# Shaping a nanobody against a Photorhabdus helix-turn-helix protein

On this helix-turn-helix protein from Photorhabdus, the nanobody covers a mostly helical surface, where a small hydrophobic patch lies among charged and polar side chains.

Target sequence: MDRELLNLRQKLTSAQWSQIAKMSGTTTAYLNQIAHGFRRPSVSLSQRIEDATVAICPDMAIRKESLAFAPMRRVAK

Starting nanobody: EVQLVESGGGLVQPGGSLRLSCTASGMIFNVIVTGWYRQAPGNQRELAATIVRDGNIFYADSVKGRFTISRDKNTVYLQMNSLKPEDTAVYYCHLAIYISSSTPRNYWGQGTQVTVSS

The predicted pose of the binder on its target:
């Protein structure tokens, strides 16, 4: 399922989203780019994002495989 | 199979201290995170402090500098200093482990009440 991270973002408060970015060692801007499909995170960042979602929103945690293998958004659109 | 038992809550005056403990019974392996959530009346449950698999510690901004999380084997502790009325909540222990190579399983304690009365 593409854009699971974007769907999660829509269910979280901005504070929770910021906490996920901070805990992952990235910025909210970069996390937004990942969520919208403009960037594919590294394996290590994907793991840190999974760990952060487990910590911040355990019932809605995102798996690293969902991030690493998600379809990328096409630049032409 | 895994059960978490919290203890150490209670009633304390502002500025006081409490130490929460959470002991896991059962087999613990492949820990992702372990930590403490809290829920005040009328609010959503929020993360207070957690230890991530790599040993890194994260605190919510509202408790940073006042709370200290630590772990010894199957027990996680939360030392709460300089307590404020805003810290009044039910505190829940949280443990997440992998039960397979990539499938997290969450465990929660029953909750322990912390009341900071002015």
């Amino acid at each position: 399922m593409d854009r699971e991270l974007l769907n999660l973002r829509q269910k979280l408060t901005s504070a929770q989203w910021s906490q996920i970015a901070k805990m992952s060692g990235t910025t909210t801007a970069y996390l937004n780019q990942i969520a919208h499909g403009f960037r594919r995170p590294s394996v290590s960042l994907s793991q840190r994002i999974e760990d952060a979602t487990v910590a911040i929103c355990p019932d809605m945690a995102i798996r690293k495989e969902s991030l690493a293998f998600a379809p990328m958004r096409r630049v032409a659109k | 199979e895994v059960q978490l038992v919290e203890s150490g809550g209670g009633l304390v005056q502002p500025g006081g201290s409490l130490r929460l403990s959470c002991t896991a019974s059962g087999m613990i392996f492949n820990v992702i995170v372990t930590g403490w959530y809290r829920q005040a009346p009328g609010n959503q449950r929020e993360l207070a402090a957690t230890i991530v698999r790599d040993g890194n510690i994260f605190y919510a901004d509202s408790v940073k500098g006042r709370f200290t999380i630590s772990r010894d084997k199957n027990t996680v502790y939360l030392q709460m200093n300089s307590l404020k009325p805003e810290d009044t909540a039910v505190y829940y222990c949280h443990l997440a482990i992998y039960i397979s190579s990539s499938t997290p399983r969450n465990y929660w304690g029953q909750g322990t009440q912390v009341t900071v009365s002015s």

All structures and binding effects here, however believable, are computed rather than measured. Numbering runs sequentially along each chain, not by an antibody scheme, and residues are the binder's unless assigned to the target. Each design builds on the best design so far, initially the starting nanobody, and only improvements are carried forward.

## The CDR2 and CDR3 contacts

What does F58K/N106R do, given that Phe58 in CDR2 rests on target Gln19, Lys22 and Met23, while Asn106 in CDR3 grazes target Val54 and Pro58? It gives a far poorer predicted binder. Lys58 keeps only target Met23, and Arg106 makes little contact. Lost ring packing and a positive charge near target Lys22 may both hurt.

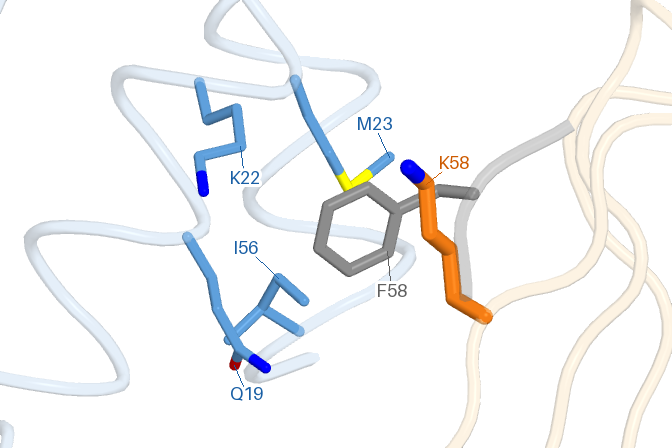
F58K beside target Gln19, Lys22 and Met23, with the old side chain gray, the new one orange and target residues blue. Here and below, any dashes link polar atoms that lie close in one sampled model; the text counts only contacts that most of the models share.

Tyr98 hydrogen-bonds to target Gln47 and Glu50, and Ser102 to target Arg63. How does Y98I/S102G/N106D fare? It is computed to be unfavorable. Both positions lose their hydrogen bonds, the likely cost, while Asp106 remains marginal.

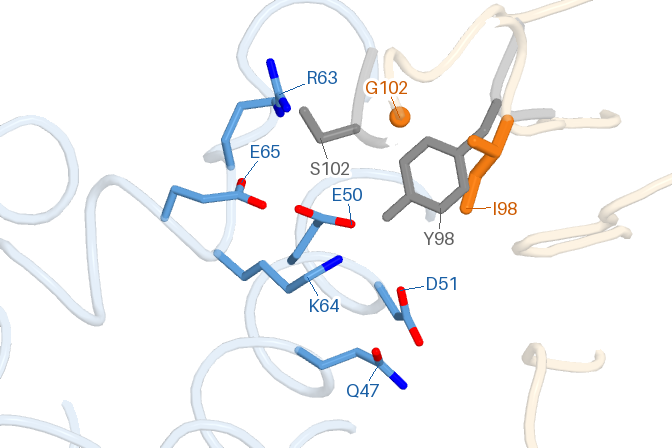
Y98I/S102G with target Gln47, Glu50 and Arg63.

Val33 sits against target Ala55, and Val52 against target Asp51. What if both grow, in V33I/V52F/S102G? Predicted binding is poorer. Ile33 adds target Val54 and Phe52 adds target Met23, but this packing may not repay the lost bonds to target Arg63.

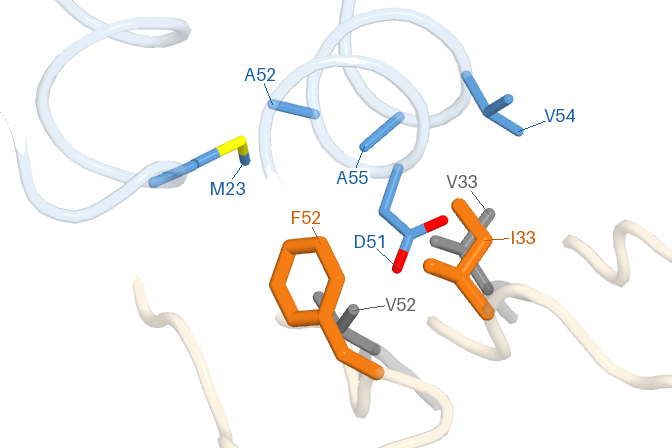
V33I/V52F with target Met23, Asp51, Val54 and Ala55.

What about V33T/F58L, which puts a polar group by target Ala55 and takes the ring off target Gln19, Lys22 and Met23? The pair is computed to be unfavorable. Thr33 makes only glancing contact, and Leu58 meets target Met23 and Ile56, giving up the ring's other partners. Either loss could matter.

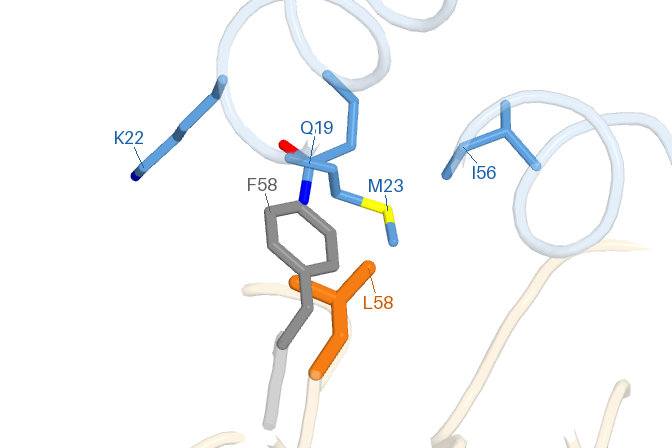
F58L with target Gln19, Lys22, Met23 and Ile56.

## Around target Val54 and Ala55

Ile32 leans on target Asp51 and Val54, and Thr50 brushes target Met23 and Ala55. Is there room for I32Y/T50Y? Predicted binding is about unchanged, so the swaps are not kept. Tyr32 hydrogen-bonds to target Glu50 and Tyr50 meets target Ala55, but Tyr98 loses target Glu50 and Trp108 leaves target Pro58. Gains and losses seem to cancel.

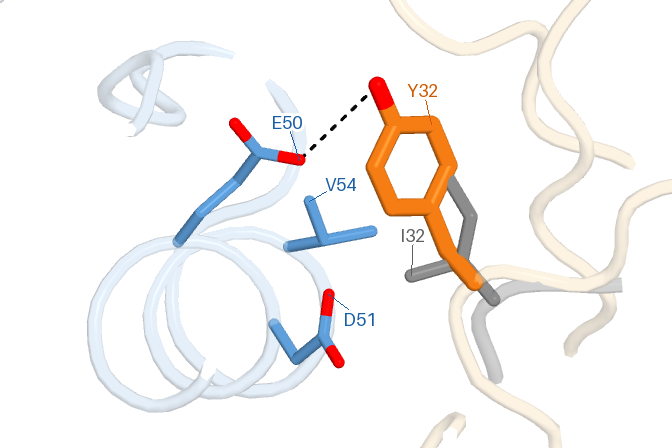
I32Y with target Glu50, Asp51 and Val54.

What happens when V33F/T50H/F58A enlarges two residues near target Ala55 and removes the ring covering target Met23? The design is a far poorer predicted binder, with no reliable placement on the target. Crowding and lost packing are plausible, though there are no contacts to check.

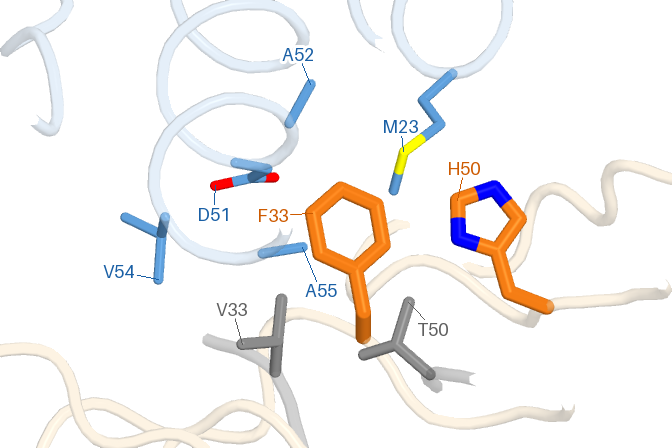
V33F/T50H with target Met23, Asp51 and Ala55.

## The polar side chains around the patch

How does Y98F/N106G do, deleting the hydroxyl that bonds to target Gln47 and Glu50 and a side chain skimming target Pro58? It is computed to be unfavorable. The nanobody shifts, Phe98 only grazes target Glu50, and His94 and Trp108 leave target Pro58. The hydroxyl may help set the orientation, although glycine could also loosen CDR3.

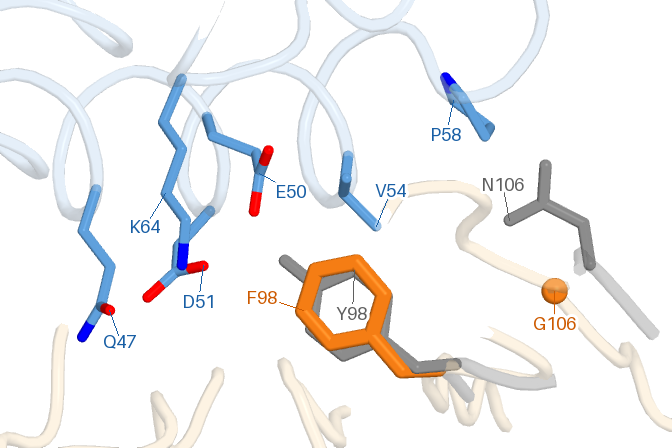
Y98F/N106G with target Gln47, Glu50 and Pro58.

In Y98N/N106Y, can asparagine take over those bonds while a ring replaces Asn106's light touch on target Val54? This is a poorer predicted binder. Tyr106 does settle on target Val54, but Asn98 finds no steady partner, probably because it is too short.

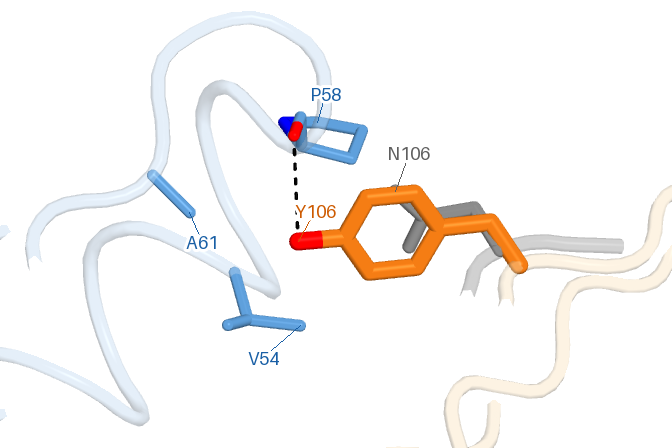
N106Y with target Val54, Pro58 and Ala61.

Phe58 lies against positively charged target Lys22, and Ser102 bonds to target Arg63, so what comes of F58D/S102P? The swaps are computed to be unfavorable. Asp58 gains a salt bridge to target Lys22 and a hydrogen bond to target Gln19, while Pro102 loses target Arg63. The new polar contacts apparently cannot replace the ring and the serine together.

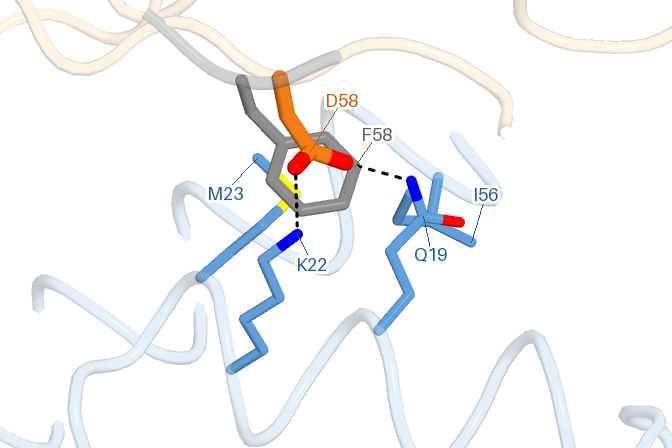
F58D with target Gln19, Lys22 and Met23.

Ala96 scarcely reaches target Val54. What if A96V/Y98S enlarges it while shortening the partner of target Gln47 and Glu50? The result is a poorer predicted binder. Val96 gains target Val54 as Ile32 loses it, and Ser98 holds nothing steadily, suggesting that a hydroxyl here needs reach.

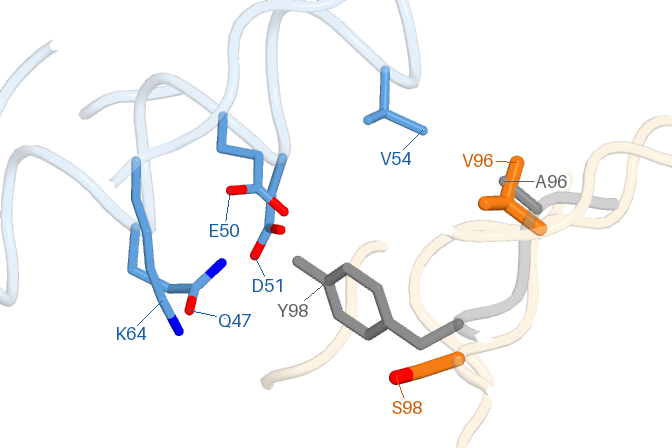
A96V/Y98S with target Gln47, Glu50 and Val54.

What does V52W/A96G do by adding bulk against target Asp51 and removing the methyl near target Val54? It is computed to be strongly unfavorable, and no dependable binding arrangement emerges. Tryptophan may not fit, or glycine may destabilize CDR3.

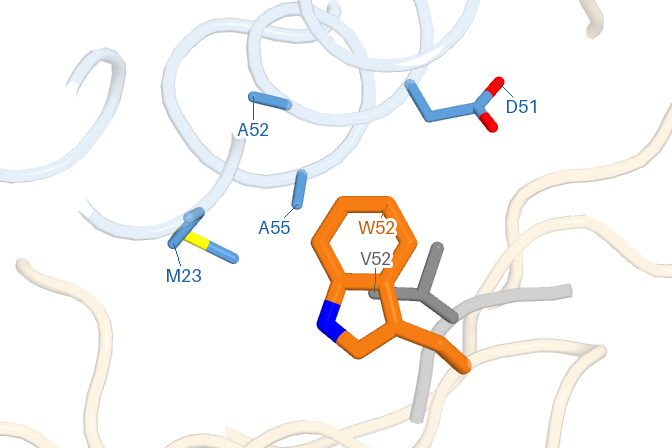
V52W with target Met23, Asp51 and Ala55.

With A96T/Y98H, can another polar ring serve target Gln47 and Glu50 while threonine replaces the alanine by target Val54? The design is a poorer predicted binder. Thr96 makes that contact, but His98 has no stable partner, again suggesting insufficient reach.

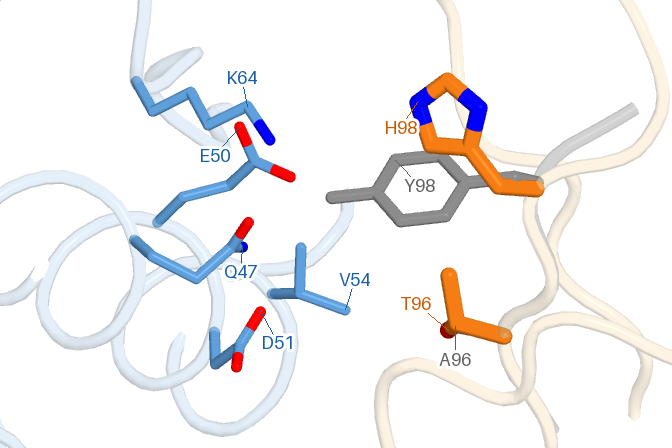
A96T/Y98H with target Gln47, Glu50 and Val54.

## Target Glu50, Asp51 and Arg63

Asn56 has no steady target contact, and Pro104 only skims target Glu50 and Val54. What follows from N56G/P104I? It is a better predicted binder and becomes the best design so far. Ile104 lies against target Arg63, Tyr98 gains a hydrogen bond to target Lys64, and Arg53 forms a salt bridge with target Glu50. Packing along arginine's hydrocarbon stem may help, though Gly56, still without a partner, could act through loop shape.

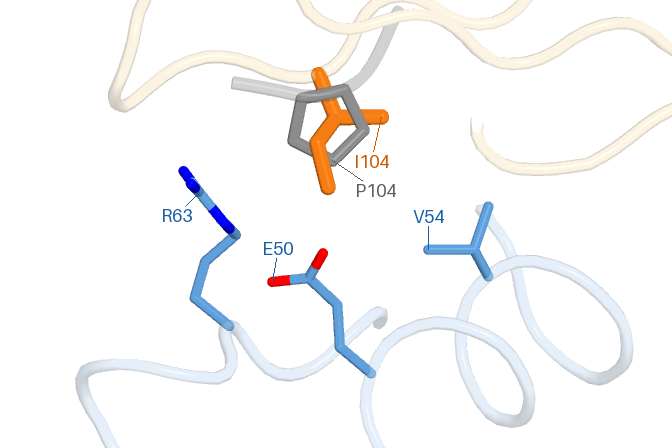
P104I with target Glu50, Val54 and Arg63.

Arg53 now touches target Gln47 and forms salt bridges with target Glu50 and Asp51, whereas Phe29 and Thr34 have no steady target partners. How does F29I/T34I/R53G turn out? It is computed to be favorable, and all three swaps are kept. None of the new residues holds the target, though Tyr98 picks up a bond to target Gln47. The contacts do not readily explain a gain despite two lost salt bridges.

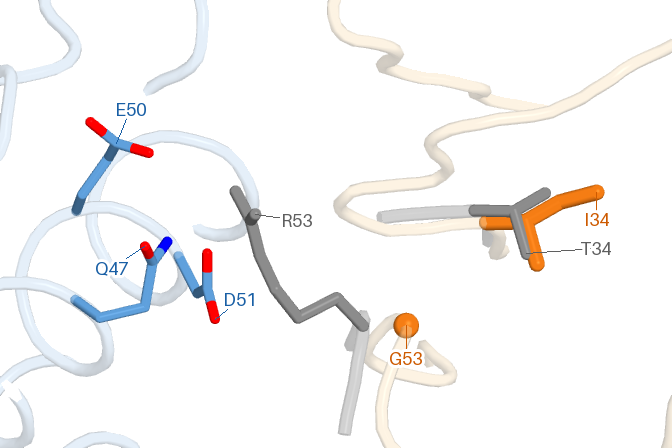
T34I/R53G with target Gln47, Glu50 and Asp51.

What of V52T/I97R, where Val52 rests on target Asp51 and Ile97 has no lasting contact? This better predicted binder is carried forward. Thr52 touches the target only lightly and Arg97 finds no partner, but Thr50 now meets target Met23 and Asn106 bonds to the backbone of target Pro58. The benefit may be an indirect settling of the interface.

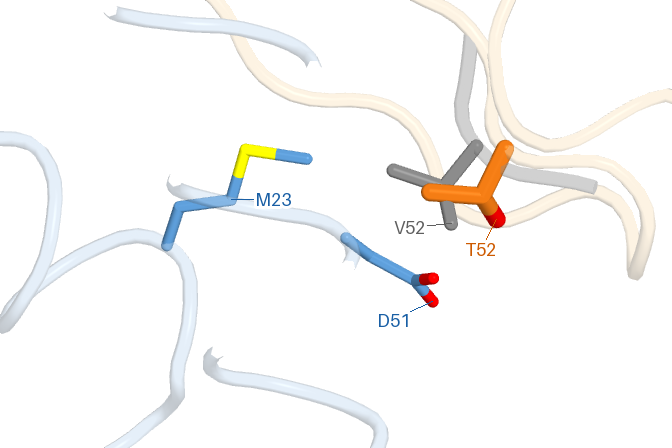
V52T with target Met23 and Asp51.

## The flanks at target Met23 and Arg63

Val33 contacts target Ala55, Phe58 spans target Gln19, Lys22 and Met23, and Ser101's backbone now bonds to target Arg63. What does V33I/F58W/S101Q bring? It is computed to be strongly unfavorable. Ile33 adds target Val54, but Trp58 misses target Gln19, Gln101 disengages, and Thr50 leaves target Met23. The larger side chains may disturb a close fit.

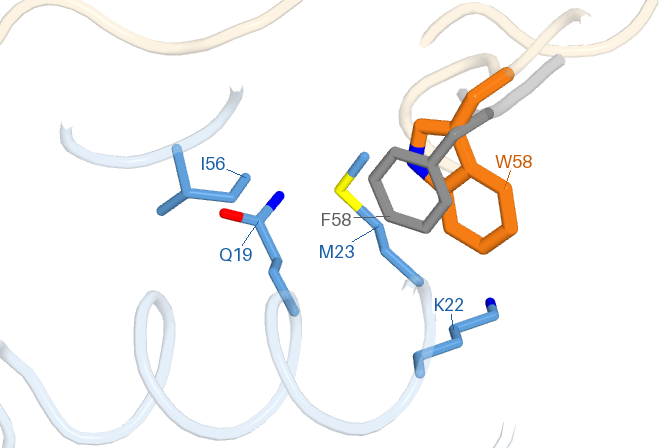
F58W with target Gln19, Lys22 and Met23.

Tyr98 bonds to target Gln47, Glu50 and Lys64, and Ile104 lies on target Glu50 and Arg63. Where does Y98W/I104A lead? It makes a far poorer predicted binder whose position on the target is uncertain. Removing the hydroxyl and the neighboring packing together probably undermines CDR3's hold.

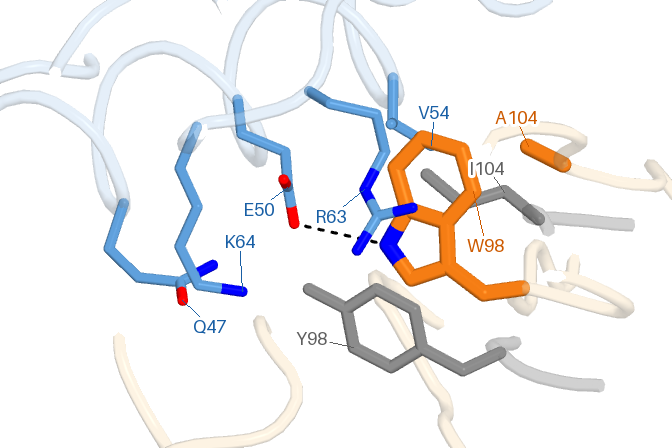
Y98W/I104A with target Gln47, Glu50, Arg63 and Lys64.

What if F58Y/Y98V/I104Y changes those same two contacts and adds a hydroxyl to the ring on target Met23? The combination is computed to be unfavorable. Tyr58 bonds to the backbone of target Met23, Tyr104 to that of target Pro58 and Ala61, and Val98 touches target Arg63. These gains seem not to cover the loss of Tyr98's bonds and of packing on target Gln19 and Lys22.

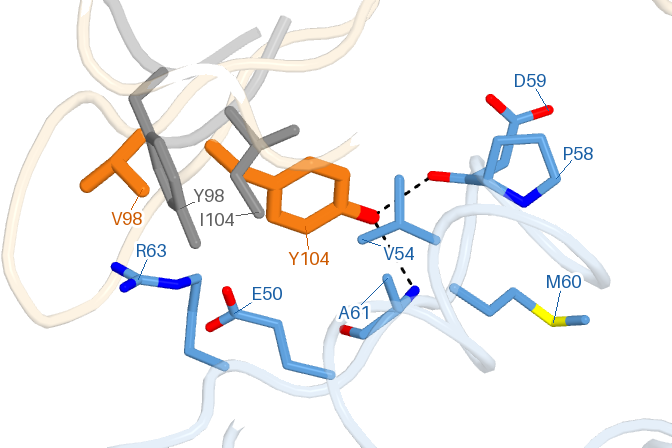
Y98V/I104Y with target Glu50, Pro58, Ala61 and Arg63.

Gly56 has no steady partner, while Ile104 contacts target Glu50 and Arg63. What does restoring the originals with G56N/I104P do in this setting? It yields a poorer predicted binder. Neither restored residue holds the target, and Ser101 loses its bond to target Arg63. The contacts point toward position 104, but the two swaps are never separated.

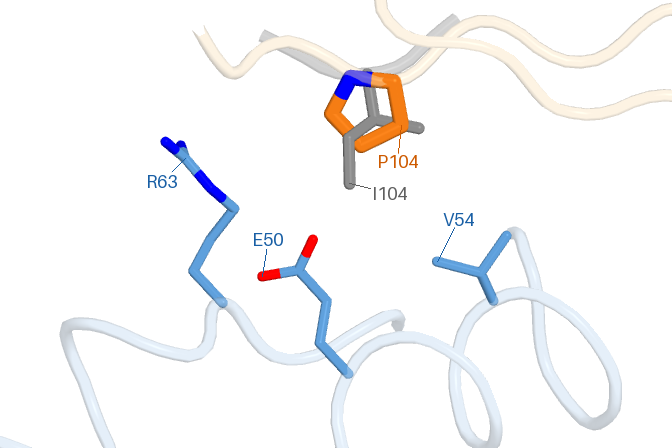
I104P with target Glu50, Val54 and Arg63.

## The whole interface

The best design overall carries F29I/T34I/V52T/R53G/N56G/I97R/P104I. It is a far better predicted binder than the start, with a confidently modelled interface.

Final nanobody: EVQLVESGGGLVQPGGSLRLSCTASGMIINVIVIGWYRQAPGNQRELAATITGDGGIFYADSVKGRFTISRDKNTVYLQMNSLKPEDTAVYYCHLARYISSSTIRNYWGQGTQVTVSS

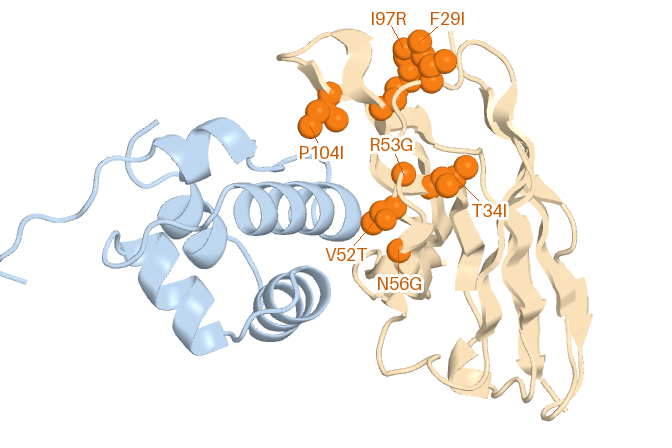
The final complex, with the target pale blue, the binder pale orange and side chains that differ from the start as orange spheres.

The predictions favor a binder that covers target Val54, Ala55, Ile56 and Pro58 with Ile32, Val33, Tyr37, Leu47, His94 and Trp108. On one flank, they favor phenylalanine at 58 across target Gln19, Lys22 and Met23, with Asp61 pairing with that lysine. On the other, they favor tyrosine's long-reaching hydroxyl at 98 for target Gln47, Glu50 and Lys64, serines at 101 and 102 whose backbones bond to target Arg63, and a branched hydrophobic residue at 104.

They argue against replacing Phe58 or Tyr98, disrupting those serines, or placing large rings at 33 or 52, while Arg53's salt bridges appear dispensable. Because every design combines swaps, these preferences for single positions remain inferences.